User: The target is a Spore coat protein U domain-containing protein from Pseudomonadota.

Target sequence: MKALLIALLLFSGSAWADCSITPNQDFAVLDQDGGVNVQYLIECDEPTAATLQIDPGQMVLRSANNHEIPLSAALSGEALIDEVPIDVGDAPLLVTIEFRSVLSTSVRYKAAGVYSSSVRLDLNY

Starting nanobody, numbered sequentially along the chain: QVQLVESGGGMVQPGGSLRLSCAASGFTESIYDMSWVRRAPGKGPEWVSTISSEDGTTSYADSVKGRFTISRDNAKNTLYLQMNSLKPEDTALYYCATSITYYSRITGHWGQGTQVTVSS

In silico complex, binder last:
Amino acid sequence: MKALLIALLLFSGSAWADCSITPNQDFAVLDQDGGVNVQYLIECDEPTAATLQIDPGQMVLRSANNHEIPLSAALSGEALIDEVPIDVGDAPLLVTIEFRSVLSTSVRYKAAGVYSSSVRLDLNY
Amino acid sequence: QVQLVESGGGMVQPGGSLRLSCAASGFTESIYDMSWVRRAPGKGPEWVSTISSEDGTTSYADSVKGRFTISRDNAKNTLYLQMNSLKPEDTALYYCATSITYYSRITGHWGQGTQVTVSS
Repeated sequence: MKALLIALLLFSGSAWADCSITPNQDFAVLDQDGGVNVQYLIECDEPTAATLQIDPGQMVLRSANNHEIPLSAALSGEALIDEVPIDVGDAPLLVTIEFRSVLSTSVRYKAAGVYSSSVRLDLNY
Repeated sequence: QVQLVESGGGMVQPGGSLRLSCAASGFTESIYDMSWVRRAPGKGPEWVSTISSEDGTTSYADSVKGRFTISRDNAKNTLYLQMNSLKPEDTALYYCATSITYYSRITGHWGQGTQVTVSS
């Protein structure tokens, strides 16, 4: 390990009162080569067509010294940049999102330290 | 047409073991992530465990780590959940679940569930 980068990710979900979206874990710690899979359980009172989104402004990890590292999210191997349509039926929908710290050569030579972001997965309908 | 059928539930005393099975059909060339989800009476669903289709990586809810083991037999198209050291709070209807992406929409599939009852 040439530079120690530790990413702290906090996970939450946001939906209106007739639906819920819940991550399987409240946080994760990533090293510079790691990712994490987070399972979100989505349930609605009635069948609902909706979209999933993470605000692009949350897709950055920031240190106390304002150094930044890009954060990526993928759903089914595809980058989660835009809203993703979903159908929540009579049974709950389980969605897995992989989060990774995005490292590059310039980032790898920046200051070591703890970088953090809060990531909220929004259900829009 | 995707079908998921769970089996292997039953009544067991605390500390006992059960092995759940989920027979999957209607999946052709694609193998999707598969999961166990449970619902206790009068409660919302709780994610239990997932096995990734991509690399076979397994993950577990904190409440079952070290006691439950998920596995898959791709030749039989069957998902398993080995449940050891069962507790009364594990009493629930257990579902095999998967999510698929089709034309950029994500939909879920669940079986009928298999009842697990842990009581003395």

Advisor: All structures and binding effects discussed here are predictions, not measurements.

User: The first design changes the binder by T58I and I106K. T58, in CDR2, has no steady target contact. I106, in CDR3, rests against target L75, V84, I86 and L93, and forms backbone hydrogen bonds with P85 and D87. Might this design bind more poorly?

Advisor: Yes, far poorer binding is expected, so the starting nanobody remains our reference. No reliable binding pose emerges. Putting a charge among hydrophobic target residues is a likely cost, though T58I may contribute.

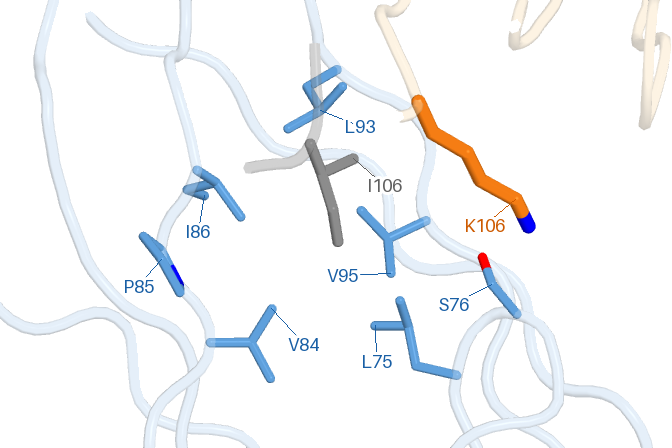
Binder I106K is overlaid on the earlier pose near target L75, V84, I86 and L93, with the old side chain gray, the new one orange and target residues blue. Throughout, dashed lines are the polar contacts of just the one model drawn; the text counts only contacts that most of the models share.

User: Binder R105, in CDR3, lies against target P85, hydrogen-bonds to the I86 backbone and forms a salt bridge with D87. I'm deciding whether to order R105N. Does it bind better or worse than the reference?

Advisor: Worse; predicted binding drops sharply. The binder cannot be placed with confidence. Asparagine is short and neutral, so it cannot form the salt bridge and probably cannot reach the target backbone.

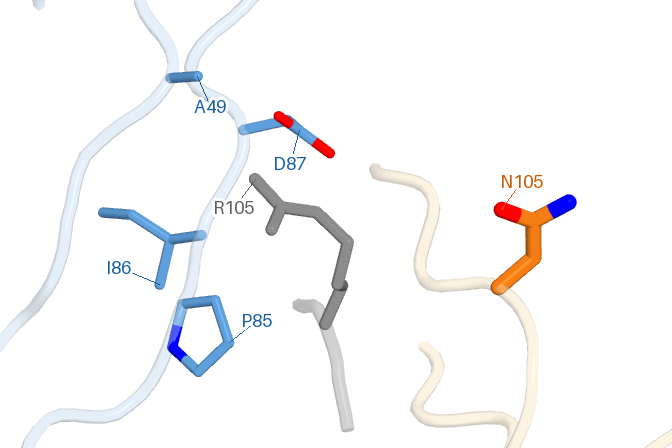
Binder R105N is overlaid on the earlier pose beside target P85, I86 and D87.

User: Binder T50, in CDR2, grazes target Q39 and L94, while binder S99, in CDR3, hydrogen-bonds to the target's L94 backbone. Does T50Q with S99G raise, lower or preserve binding?

Advisor: It lowers predicted binding greatly, leaving no dependable pose. Glycine removes the hydroxyl and may loosen the loop, while glutamine may crowd the interface. Their effects cannot be separated.

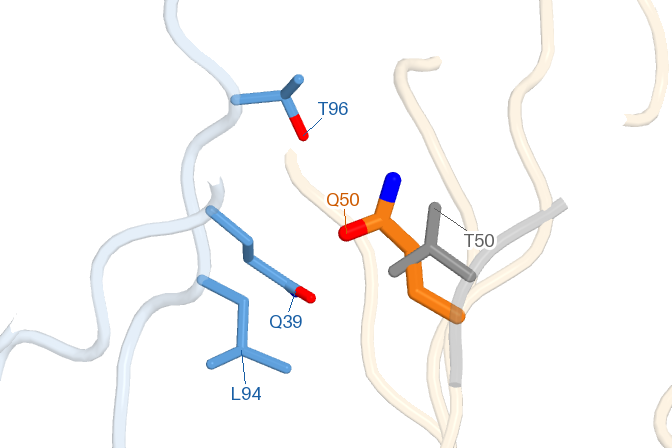
Binder T50Q appears with target Q39, L94 and T96.

User: Next come S35L and I106M. Binder S35, in CDR1, brushes target L94, and binder I106 meets the hydrophobic patch around target L75. I need a binder at least as good as the reference. Does this clear that bar?

Advisor: No, it is predicted to fall far short. No convincing complex forms in the model. Leucine may be too large for serine's space, or flexible methionine may fit the patch less well than a branched side chain.

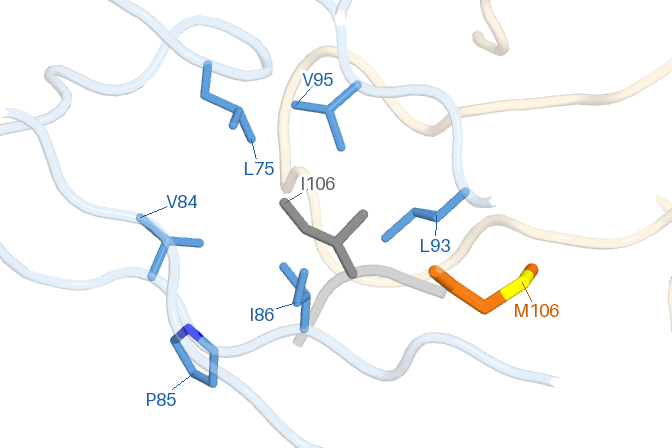
Binder I106M is overlaid on the earlier pose near target L75, V84, I86 and L93.

User: In the binder's CDR3, S104 only skims target P85, and T107 skims target D87 and L93. Might S104F with T107K be expected to bind more poorly?

Advisor: Yes, much poorer binding is expected. With no trustworthy pose, the cause is unclear. Lysine seems chemically suited to acidic D87, which makes the bulky phenylalanine a suspect, but neither change is isolated.

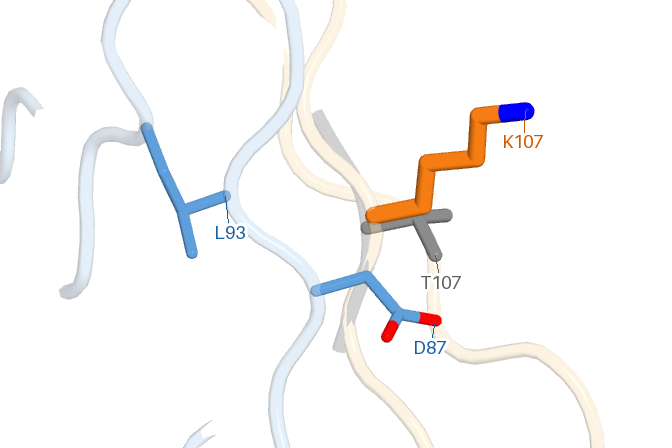
Binder T107K is shown beside target D87 and L93.

User: I'm considering ordering T107R alone, replacing that same light contact with target D87 and L93. Is it better or worse than the reference?

Advisor: Better; predicted binding improves greatly, and this becomes the reference. Binder R107 now lies against target D87. Its long reach and positive charge probably complement that acidic side chain in a way threonine cannot.

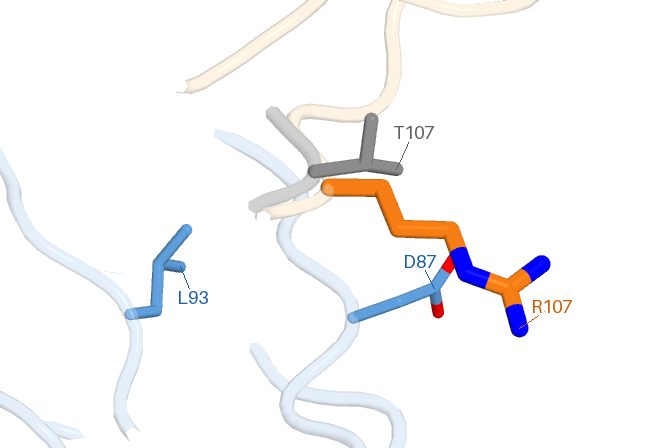
Binder T107R is shown beside target D87 and L93.

User: Binder S99 bonds to the target's L94 backbone, and binder R107 contacts target D87. Indicate whether S99W with R107N raises, lowers or preserves binding.

Advisor: It lowers computed binding substantially. The binder's placement becomes uncertain. Tryptophan probably overfills a site suited to serine, and asparagine removes a positive charge near D87; either could be responsible.

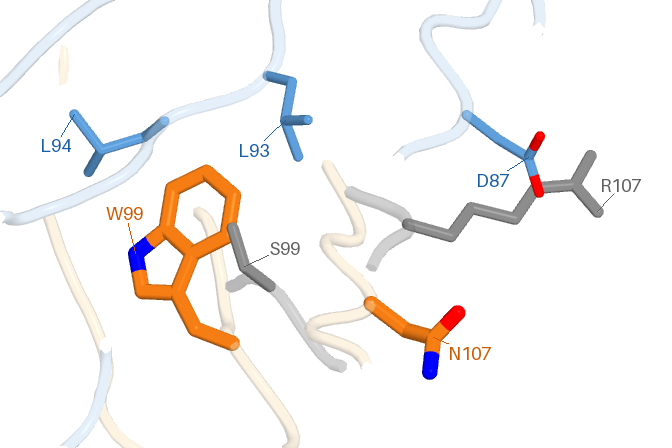
Binder S99W and R107N are overlaid on the earlier pose with target D87, L93 and L94.

User: Neither binder E29, in CDR1, nor T57, in CDR2, touches the target consistently. Is a design with E29F and T57S at least as good as the reference?

Advisor: Yes, it is predicted to surpass it, and both changes join T107R in the new reference. Neither new residue makes steady target contact, and binder I106 loses its packing against target I86. The contacts don't explain this gain.

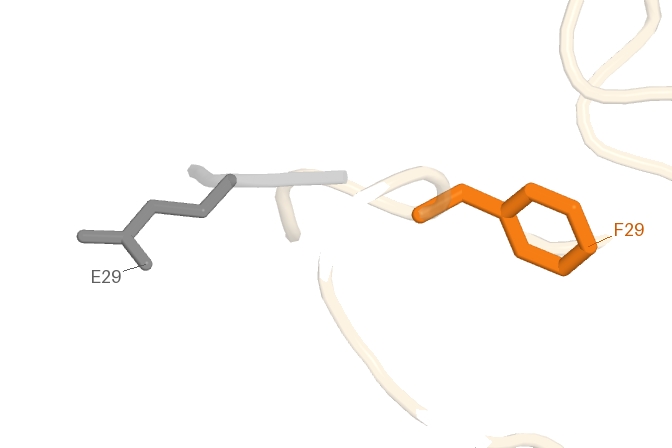
Binder E29F is shown with the old binder overlaid on the new pose and no target residue near enough to draw.

User: Binder I106 now rests against target L75 and keeps its backbone bonds to P85 and D87. Binder G108, also in CDR3, lightly touches target D87, A91, P92 and L93. Might I106L with G108S bind more poorly?

Advisor: No; it is expected to bind better, and both changes enter the reference. L106 keeps the backbone bonds and packs against target I86 instead of L75. S108 meets target L93 and hydrogen-bonds to the L94 backbone. Target L41 also gains contact with binder W110 and loses it with binder V37. The added hydrogen bond may fasten CDR3 to the target strand, though the repacking could matter too.

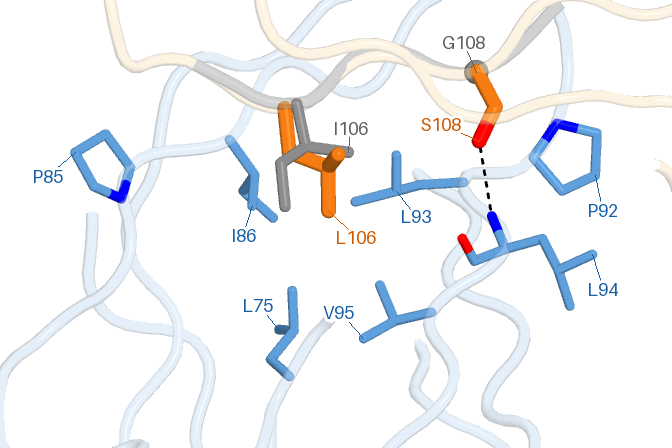
Binder I106L and G108S appear with target L75, P85, I86, L93 and L94.

User: Binder R105 and R107 both form salt bridges with target D87 in this reference, and R105 also bonds to the target's I86 backbone. If I order R105K with R107I, do I get better or worse binding?

Advisor: Worse; modelled binding drops steeply. K105 retains the salt bridge but loses the bond to I86, while I107 merely brushes target L93. Binder L106 also loses its backbone bond with D87. A single positive charge appears insufficient to replace the network around the two arginines.

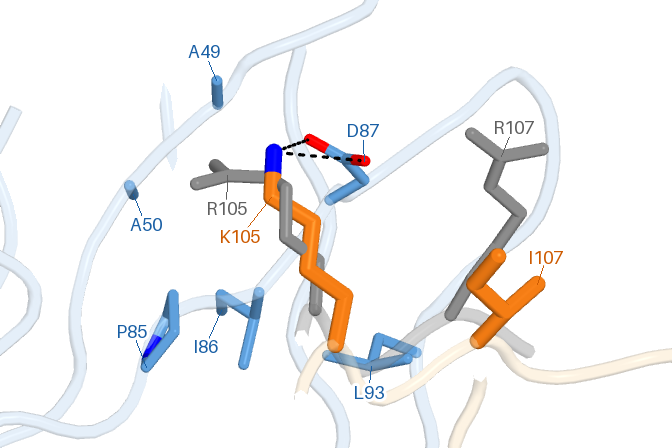
Binder R105K and R107I appear with target P85, I86, D87 and L93.

User: What about R105W alone, replacing the binder arginine that engages target P85, I86 and D87? Does that raise, lower or preserve binding?

Advisor: It lowers predicted binding by a wide margin. W105 lies against target A49, P85 and I86, but makes neither the salt bridge nor the hydrogen bond. Aromatic packing seems a poor substitute for those polar contacts.

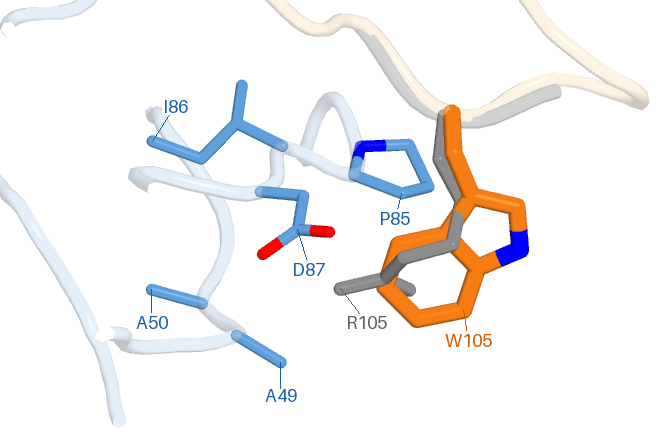
Binder R105W is shown among target A49, P85, I86 and D87.

User: Binder S59, in CDR2, grazes target Q39, and binder R107 pairs with target D87. I need at least the reference's binding. Does S59E with R107K clear that bar?

Advisor: Yes, it roughly matches it in the predictions, so the reference stays unchanged. E59 touches and hydrogen-bonds to target N37, while K107 loses the salt bridge and only skims target D87 and L93. A gain at one site may offset a loss at the other.

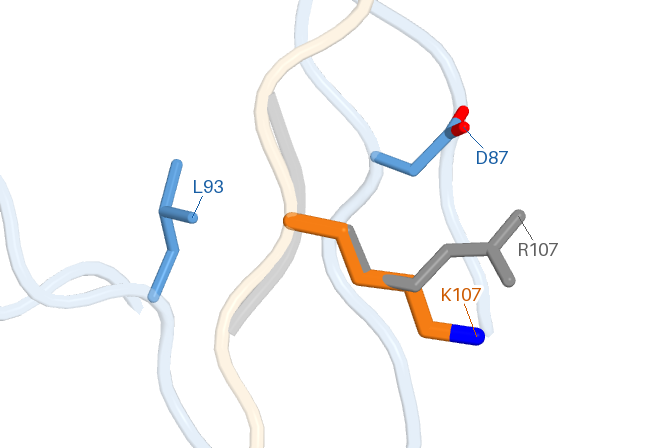
Binder R107K is shown beside target D87 and L93.

User: Binder L106 contacts target I86 and bonds to the P85 and D87 backbone, next to binder R107's salt bridge. Might L106M with R107F bind more poorly?

Advisor: Yes, far weaker binding is expected, and no pose is well supported. Phenylalanine cannot pair with D87's charge, and methionine may fit less well than leucine. Both designs containing M106 carry another change, so its own effect is unresolved.

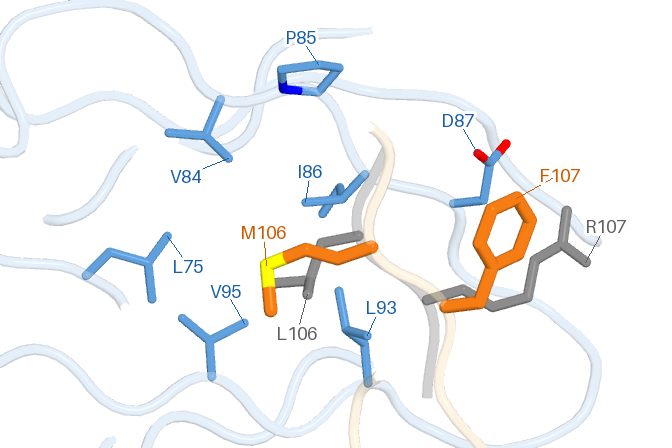
Binder L106M and R107F appear with target L75, I86, D87 and L93.

User: I'm weighing an order for R105K with L106F. Both original binder residues engage the target strand from P85 to D87. Is this better or worse than the reference?

Advisor: Worse; a large drop is predicted. F106 keeps the backbone bonds and contacts target L75, I86 and L93. K105 keeps the salt bridge but loses the P85 packing and the I86 hydrogen bond. Broader hydrophobic contact may fail to repay those losses, or the ring may itself strain the fit.

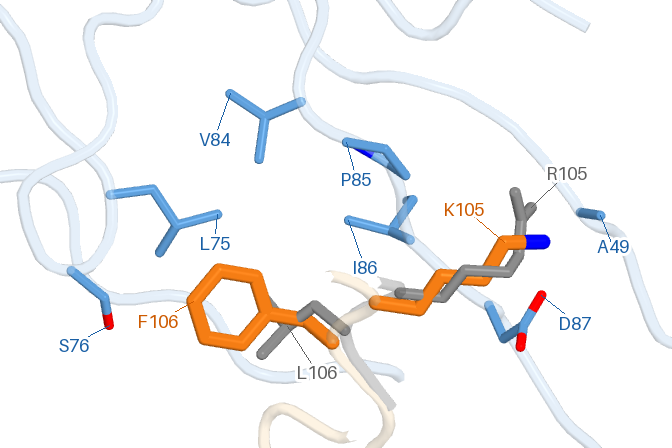
Binder L106F and R105K appear with target L75, P85, I86 and D87.

User: Binder S99 bonds to the target's L94 backbone, while binder S104 scarcely meets target P85. Indicate whether S99I with S104K raises, lowers or preserves binding.

Advisor: It lowers expected binding severely, with no credible pose to inspect. Isoleucine lacks serine's hydroxyl, as do glycine and tryptophan, which suggests that the bond from S99 matters. Each replacement comes with a second change, however, and here K104 could also interfere.

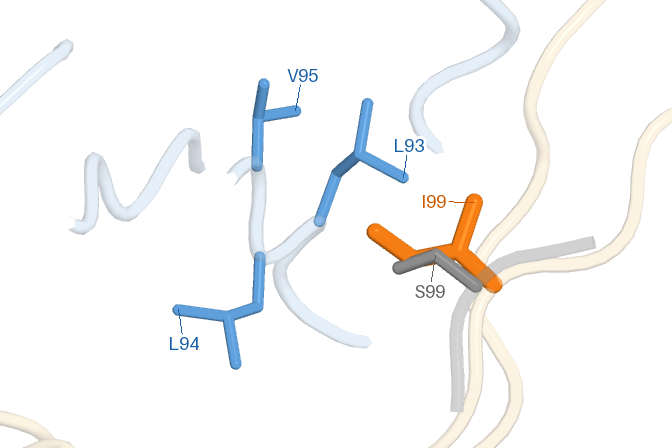
Binder S99I is shown beside target L93, L94 and V95.

User: Which design comes out best overall?

Advisor: The one carrying E29F, T57S, I106L, T107R and G108S. It is predicted to bind far better than the start, and its interface is modelled with confidence.

Its sequence: QVQLVESGGGMVQPGGSLRLSCAASGFTFSIYDMSWVRRAPGKGPEWVSTISSEDGSTSYADSVKGRFTISRDNAKNTLYLQMNSLKPEDTALYYCATSITYYSRLRSHWGQGTQVTVSS

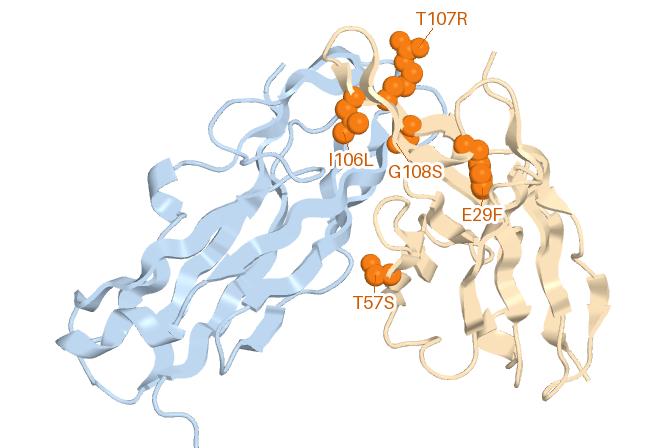
The whole final complex shows the target in pale blue and the binder in pale orange, with side chains that differ from the start as orange spheres.

User: What does this target want from a binder?

Advisor: The predictions favor a CDR3 that grips two target stretches, P85 to D87 and L93 to L94. Arginine suits binder positions 105 and 107, where both pair with target D87, and each has support from a single change. Between them, the favored design has a medium-sized hydrophobic leucine at 106, whose backbone bonds to the target strand. Small hydroxyl-bearing serines at 99 and 108 bond to the target's L94 backbone, although their support comes from paired changes.

The binder's framework contributes contacts that no design varies: R39 pairs with target E43, P45 meets target L41, E43 and P92, W47 covers target N24, Q39 and L94, and W110 lies against target L41, A91 and P92. Binder F29 and S57 are favored together, without an evident reason.

The predictions argue against replacing R105 or removing the charge at 107. More tentatively, they disfavor losing S99, putting lysine, methionine or phenylalanine at 106, and enlarging binder residues 35, 50 or 104.